Side-chain substitutions in a minibinder against a Pedobacter Calx-beta protein

The target is a Calx-beta domain-containing protein from Pedobacter: MLVAVVMFTSCGKDKDGPDQSSSYPKEVSIEYRVTTTSGLAKINVSYTNETGGHTVLSDSTIPFTKKFKRTVNMGDGANIGVTSYTAGTVKVEILVDDKVVKSEVFSGNEIISGSVTFPFI

The starting design is a 70-residue minibinder: DNEDDTYLWAESEKDEDGEIIYFIYIEKGRPNPYAPPSHAFKDEKSARKFFKILGRVKKYKVVPFKVLDQ

The two are predicted to dock like this:
Amino acid sequence: MLVAVVMFTSCGKDKDGPDQSSSYPKEVSIEYRVTTTSGLAKINVSYTNETGGHTVLSDSTIPFTKKFKRTVNMGDGANIGVTSYTAGTVKVEILVDDKVVKSEVFSGNEIISGSVTFPFI
Amino acid sequence: DNEDDTYLWAESEKDEDGEIIYFIYIEKGRPNPYAPPSHAFKDEKSARKFFKILGRVKKYKVVPFKVLDQ
Repeated sequence: MLVAVVMFTSCGKDKDGPDQSSSYPKEVSIEYRVTTTSGLAKINVSYTNETGGHTVLSDSTIPFTKKFKRTVNMGDGANIGVTSYTAGTVKVEILVDDKVVKSEVFSGNEIISGSVTFPFI
Repeated sequence: DNEDDTYLWAESEKDEDGEIIYFIYIEKGRPNPYAPPSHAFKDEKSARKFFKILGRVKKYKVVPFKVLDQ
């Protein structure tokens, strides 16, 4: 009936695991952000969505943001990749529970391409 | 860094609805079977265009583009 068994298996954090591993599964808020300093209007985006699958969007408007909740297990990840066949500079960020956990800047002359990933471990 | 070339490869998977998703991977050093994808596409033409252009511009070590059932 109930998940009382959790007190044995979930309390099995083994000193060696990171603190994150002892708290799985857990619900987190994930947010992706894409901004630009070069005036780029649109960008192609692919990201890990709320089901753990991937969403692919062509010609998304910058600034781009997508926020959702997801239940994650150890070994899951949040990923966002961007591409545009033009010159420019973008910043791509992942927030978990409203805190920036990954932030990178990608620049290019012929192609802007980059991705950031945050692993739940 | 030193000997760690950056590799570019692709794989495809079917989703629950039978649609094919094409994943692009970019990794330093030997490919990791649990590496997260860098990008995803829902049509092969877009994936191959990205793969070709990125491989040329970034001078990654390119592994031949794979499709489902290989």

The site lies mostly on the target's beta strands. The binder's third strand hydrogen-bonds to target S46, V82, G114 and S115, and the loop before it touches target H54, N79 and T117. The binder's first helix covers target T83 and S113 and reaches the target loop residues Y85, E110 and I111. All structures and effects here are predictions, and none rests on a binding measurement. Each mutant is made from the parent, the best design so far, and compared with it. Substitutions are always in the binder.

The first mutant, P36F, is computed to be favorable. Proline at this loop position touches only target T117, whereas phenylalanine also reaches D76, G77 and P119. Glycine leaves the backbone exposed, so the ring probably gains by covering a flat patch that proline cannot reach. P36F is carried forward.

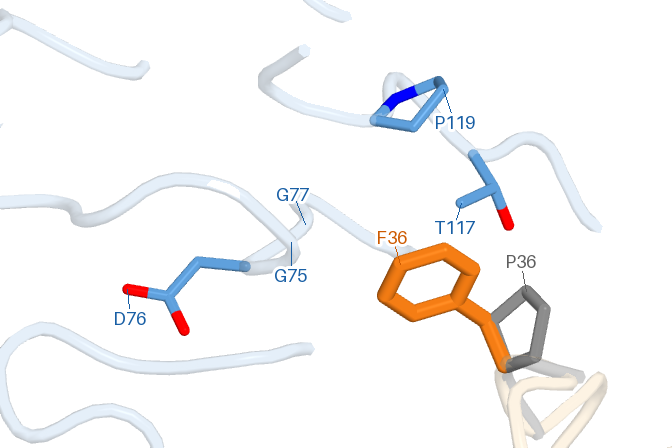
P36F beside target D76, G77, T117 and P119, with the old side chain in gray, the new one in orange and target residues in blue. In every panel, a dashed line is a polar contact in that particular model; a bond that most other predictions lack is treated as absent in the text.

E16D leaves the ranking essentially unchanged. Either acid at this loop position only grazes target T51, so side-chain length seems to matter little. Binder P37 loses its contact with target H54 at no evident net cost. The parent is kept.

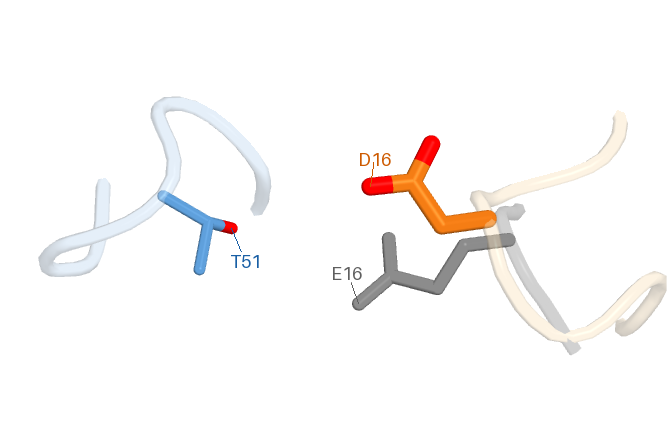
E16D near target T51.

The double mutant E16K, F50K ranks far lower. No reliable complex is predicted, so only the old contacts can guide an explanation. Binder E16 is peripheral, but F50, on the helix, lies against target T83, I111 and S113. Replacing that ring with a flexible, charged chain is the likelier cause, although the charge reversal at 16 may contribute.

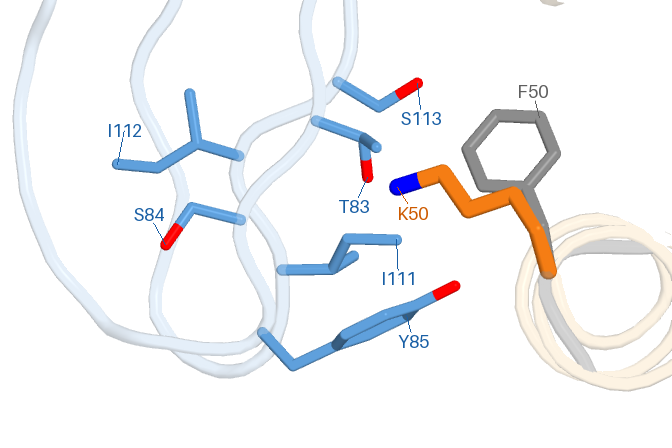
F50K, overlaid on the parent's pose, among target T83, Y85, I111 and S113.

F50E alone is strongly disfavored by the calculation. Glutamate hydrogen-bonds to target Y85 and S113 but gives up the ring's packing. Binder H39 also trades its packing against target G81 and V82 for a hydrogen bond to S113. The new polar contacts apparently cannot repay the loss of nonpolar surface and the cost of partly burying a charge.

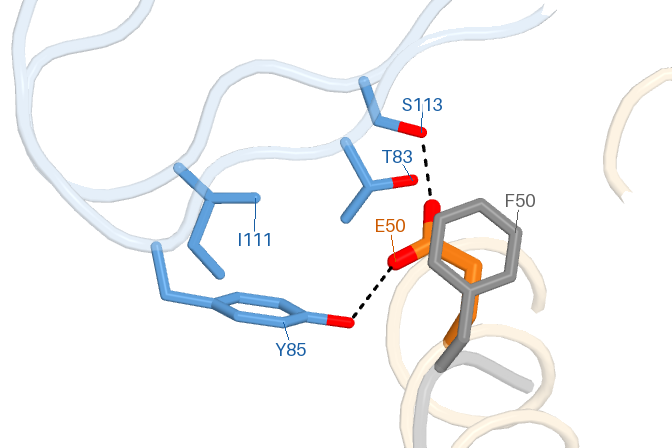
F50E with target T83, Y85, I111 and S113.

For F41Y with R56H, the predicted effect is large and negative. On the third strand, phenylalanine 41 skims target V56, and tyrosine adds only glancing contacts with T83 and Y85. On the helix, arginine 56 forms a salt bridge with target E110, while the shorter, mostly neutral histidine finds no lasting partner. The hydrogen bonds from binder S38 to target S115 and from binder H39 to target G114 also disappear. Either substitution could be responsible.

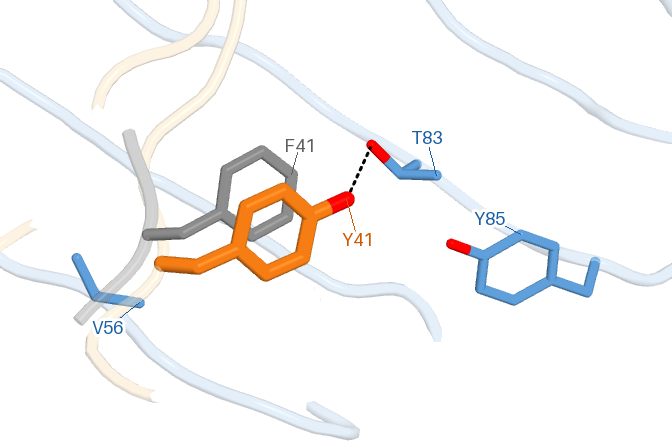
F41Y near target V56, Y85 and T83.

The mutant F23Y, I53L is less likely to bind, by the model. Residue 23, on the second strand, still rests against target H54, and helix residue 53 still meets target Y85 and I111. What is lost is the backbone hydrogen bond from binder F50 to target Y85. Leucine's different branching may nudge the helix, but its effect cannot be separated from that of the new hydroxyl at 23.

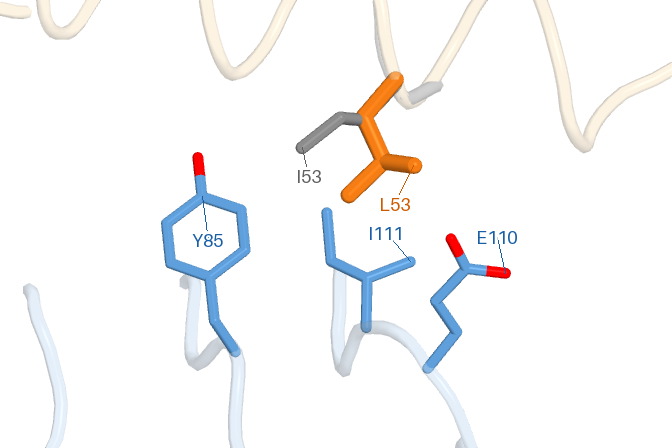
I53L beside target Y85, E110 and I111.

Combining F41M, I53V and L54N is computed to be very unfavorable, and the binder can no longer be placed with confidence. In the parent, I53 contacts target Y85 and I111, while F41 and L54 lightly touch target V56 and S113, respectively. A shorter valine and a polar asparagine plausibly weaken the helix's nonpolar face, and the substitutions at 41 and 54 could also disturb the binder's own fold.

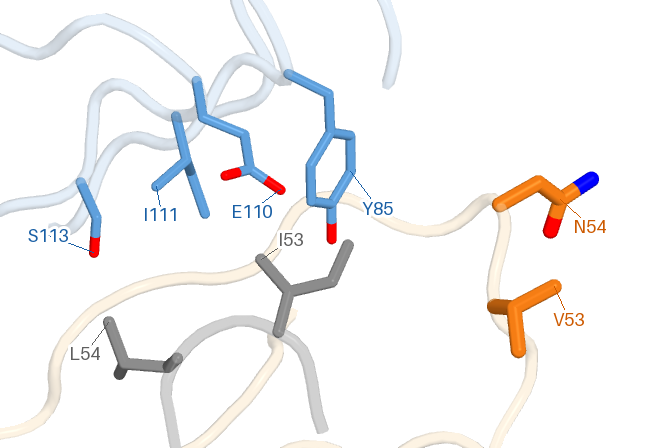
I53V and L54N, overlaid on the parent's pose, with target Y85, E110, I111 and S113.

The triple mutant I21E, F50M, R56G ranks far below the parent and yields no dependable complex. It puts a charge on the second strand near target H54, removes the ring that covers target T83 and I111, and deletes the side chain that pairs with target E110. Glycine also tends to destabilize helices. Any of these could contribute.

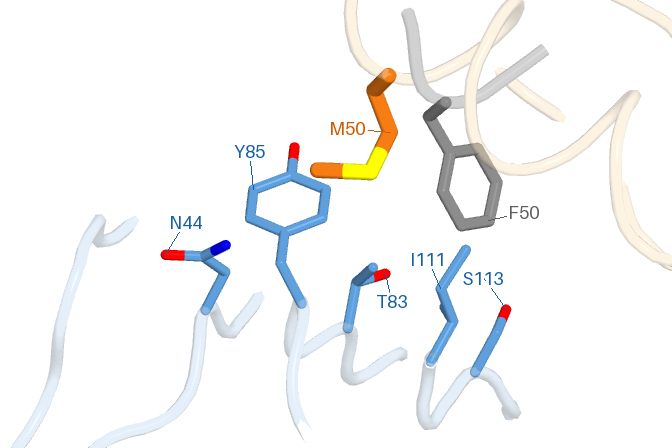
F50M among target T83, Y85, I111 and S113.

P37M, K42E and F50Y together are much less likely to bind, by the model, and their contacts cannot be assigned. In the parent's loops, P37 lies against target H54 with its backbone bonded to N79, and K42 leans on target V56. Methionine may loosen a loop that proline holds in shape, glutamate reverses a charge, and tyrosine brings a hydroxyl into the helix's contact patch. Their separate costs are unknown.

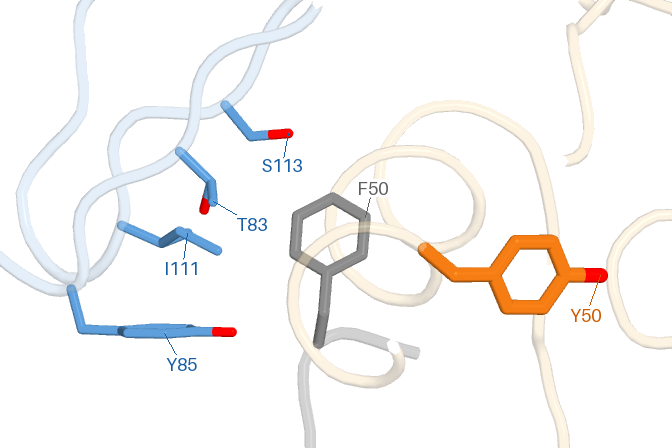
F50Y, overlaid on the parent's pose, with target T83, Y85, I111 and S113.

The calculation strongly disfavors H39Y with F41V and K49V, and finds no convincing binding mode. Binder H39 normally fits against target G81, V82 and G114 and hydrogen-bonds to the backbone of the latter two. Tyrosine is probably too long to reproduce that fit. The valines may add to the loss, since one replaces a strand aromatic and the other a helix lysine that lies along target Y85.

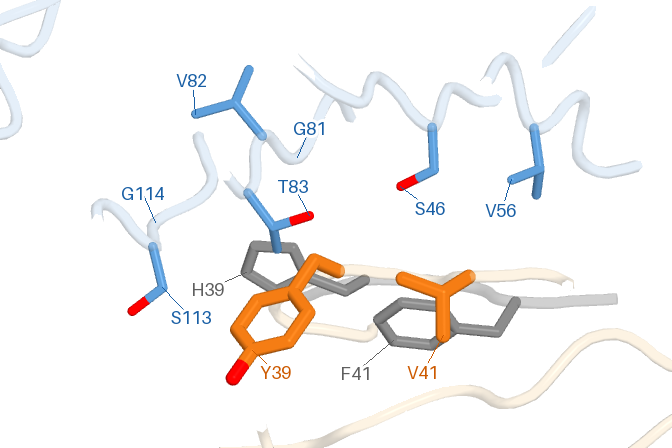
H39Y and F41V with target V56, G81, V82 and G114.

F23I with F41L ranks about level with the parent. Isoleucine keeps the contact with target H54, and leucine brushes target V56 as phenylalanine does. Elsewhere, binder I21 and L54 gain packing against target H54 and I111, respectively, while binder F50 loses it against I111 and S113. Neither substituted position appears to require a ring if the side chain stays nonpolar. The pair is not retained.

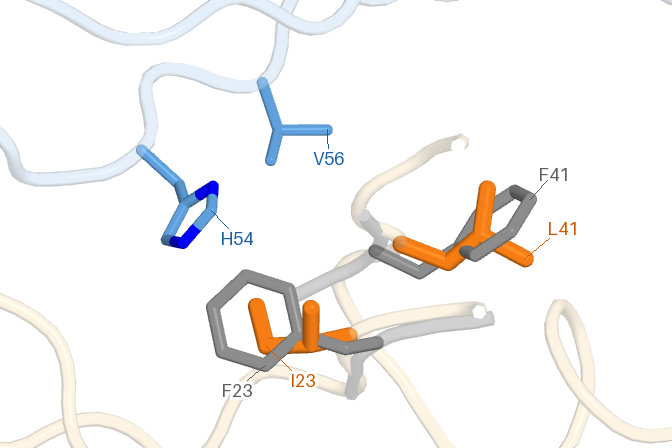
F23I and F41L beside target H54 and V56.

The predicted effect of E16D with S38A is positive. Aspartate 16 makes no persistent contact. On the third strand, alanine 38 gives up serine's hydrogen bond to target S115 and sits lightly against S46, G81, V82, G114 and S115. Its neighbor H39 shifts its packing from target G81 and V82 to T83 and S113, and hydrogen-bonds to S113. Because E16D alone is neutral in this same parent, S38A is the probable source of the gain, perhaps by letting the strand settle without burying a hydroxyl. Both substitutions enter the parent.

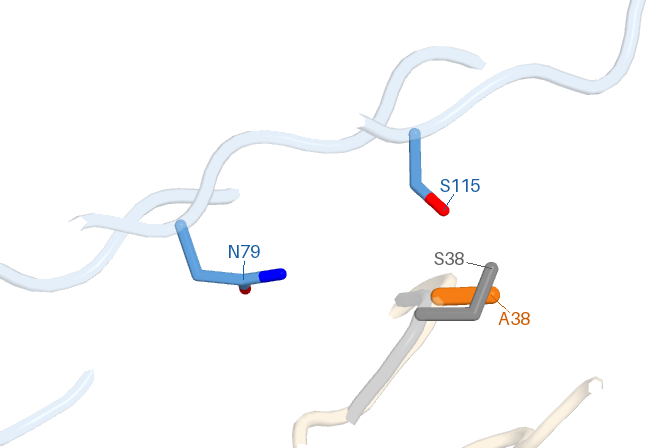
S38A near target N79 and S115.

The helix mutant S46L, F50I, I53M ranks lower. Leucine 46 presses on target Y85, which serine hardly reaches, and methionine 53 adds target E110 to the existing contacts with Y85 and I111. Isoleucine 50 still meets target T83, Y85 and I111 but loses S113 and the backbone hydrogen bond to Y85. The added packing may fail to offset a poorer fit at 50, though no substitution is tested alone.

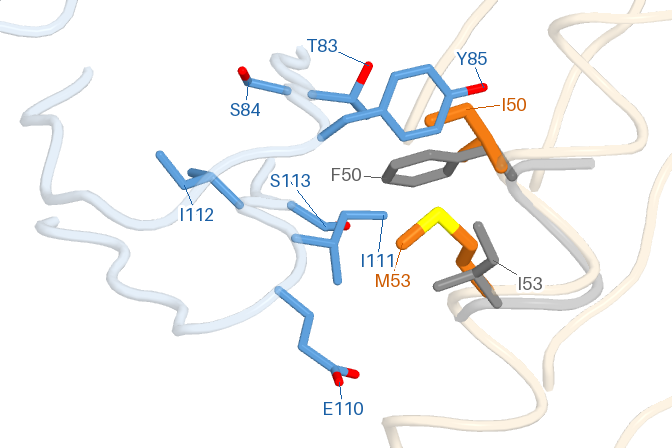
F50I and I53M with target T83, Y85, E110, I111 and S113.

F23N with F36I is computed to be highly unfavorable, leaving no trustworthy model of the complex. Asparagine removes the nonpolar surface that meets target H54. Isoleucine lacks the flat ring that in this parent spans target D76, G77, N79 and T117. Weakening both contacts at once may account for the size of the effect.

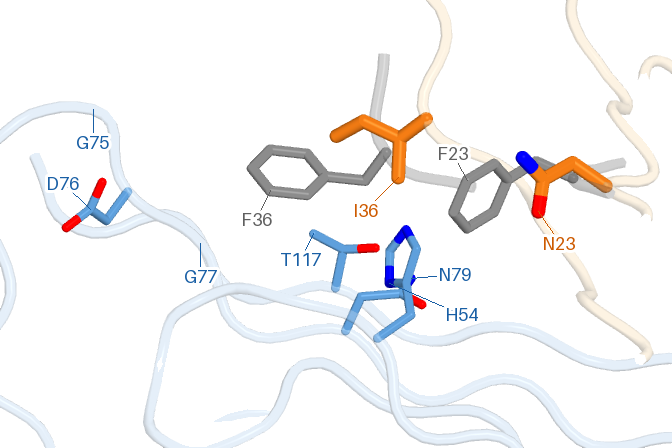
F36I and F23N with target H54, D76, G77, N79 and T117.

The combination D17N, I21L, P64D is favored by the calculation. Residue 17, in a loop, and residue 64, on the fourth strand, have no stable target contact before or after. Leucine 21 grazes target V56 as well as H54. Binder H39 regains packing against target V82, and binder L54 now meets target I111. These small shifts do not clearly explain the gain or assign it to one substitution. All three are carried forward.

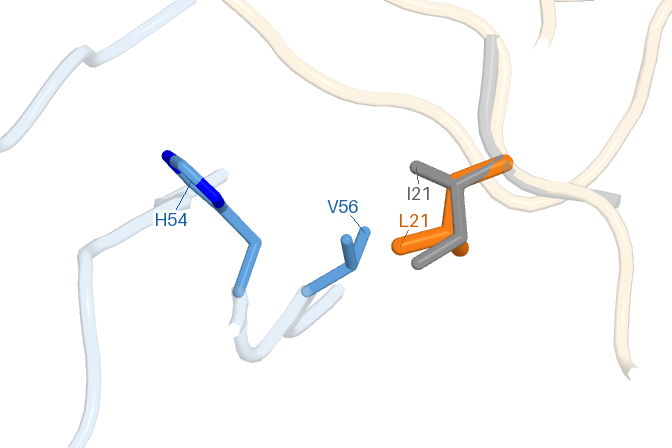
I21L near target H54 and V56.

T6V has no appreciable predicted effect. Neither threonine nor the similarly shaped valine engages the target from this position on the first strand, and the parent is kept.

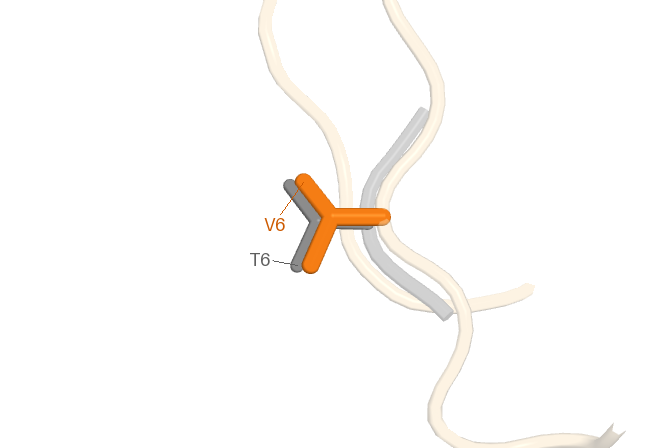
T6V, with no target residue close enough to be drawn.

The best design therefore carries E16D, D17N, I21L, P36F, S38A and P64D. It ranks far higher than the starting design, and its interface is predicted with confidence. Its sequence is: DNEDDTYLWAESEKDDNGEILYFIYIEKGRPNPYAFPAHAFKDEKSARKFFKILGRVKKYKVVDFKVLDQ

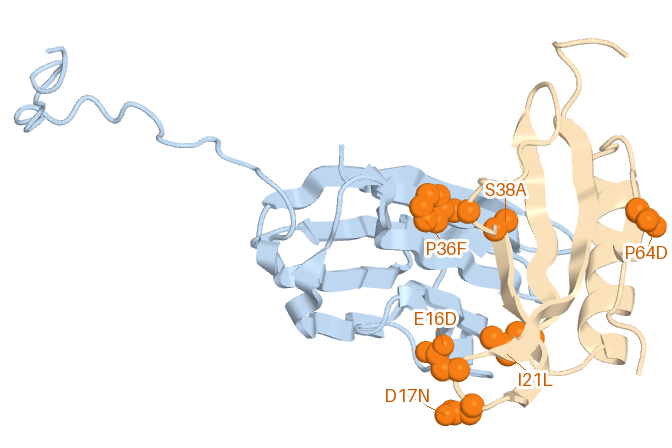
The final complex, with the target in pale blue, the binder in pale orange and the side chains that differ from the start as orange spheres.

Against this target, the predictions favor a hydrogen-bonded strand flanked by nonpolar contacts. In the middle, binder H39 bonds to target V82 and S113, the backbones of binder P37 and A40 bond to target N79 and S46, and alanine appears preferable to serine at 38. On one side, phenylalanine at 36 covers target G77, N79 and T117, and a nonpolar residue at 23 meets target H54. On the other, the helix sets F50 against target T83, Y85, I111 and S113. Binder K49, I53 and L54 extend that patch over Y85 and I111, and binder R56 pairs with target E110.

The clearest thing to avoid is a charge at binder position 50, and every mutant that replaces this phenylalanine ranks lower. Mutants that enlarge H39, remove R56, alter I53, or make 23 or 54 polar are also disfavored, although that evidence comes only from combined substitutions. The calculation is indifferent to conservative substitutions at 6 and 16, away from the main contacts.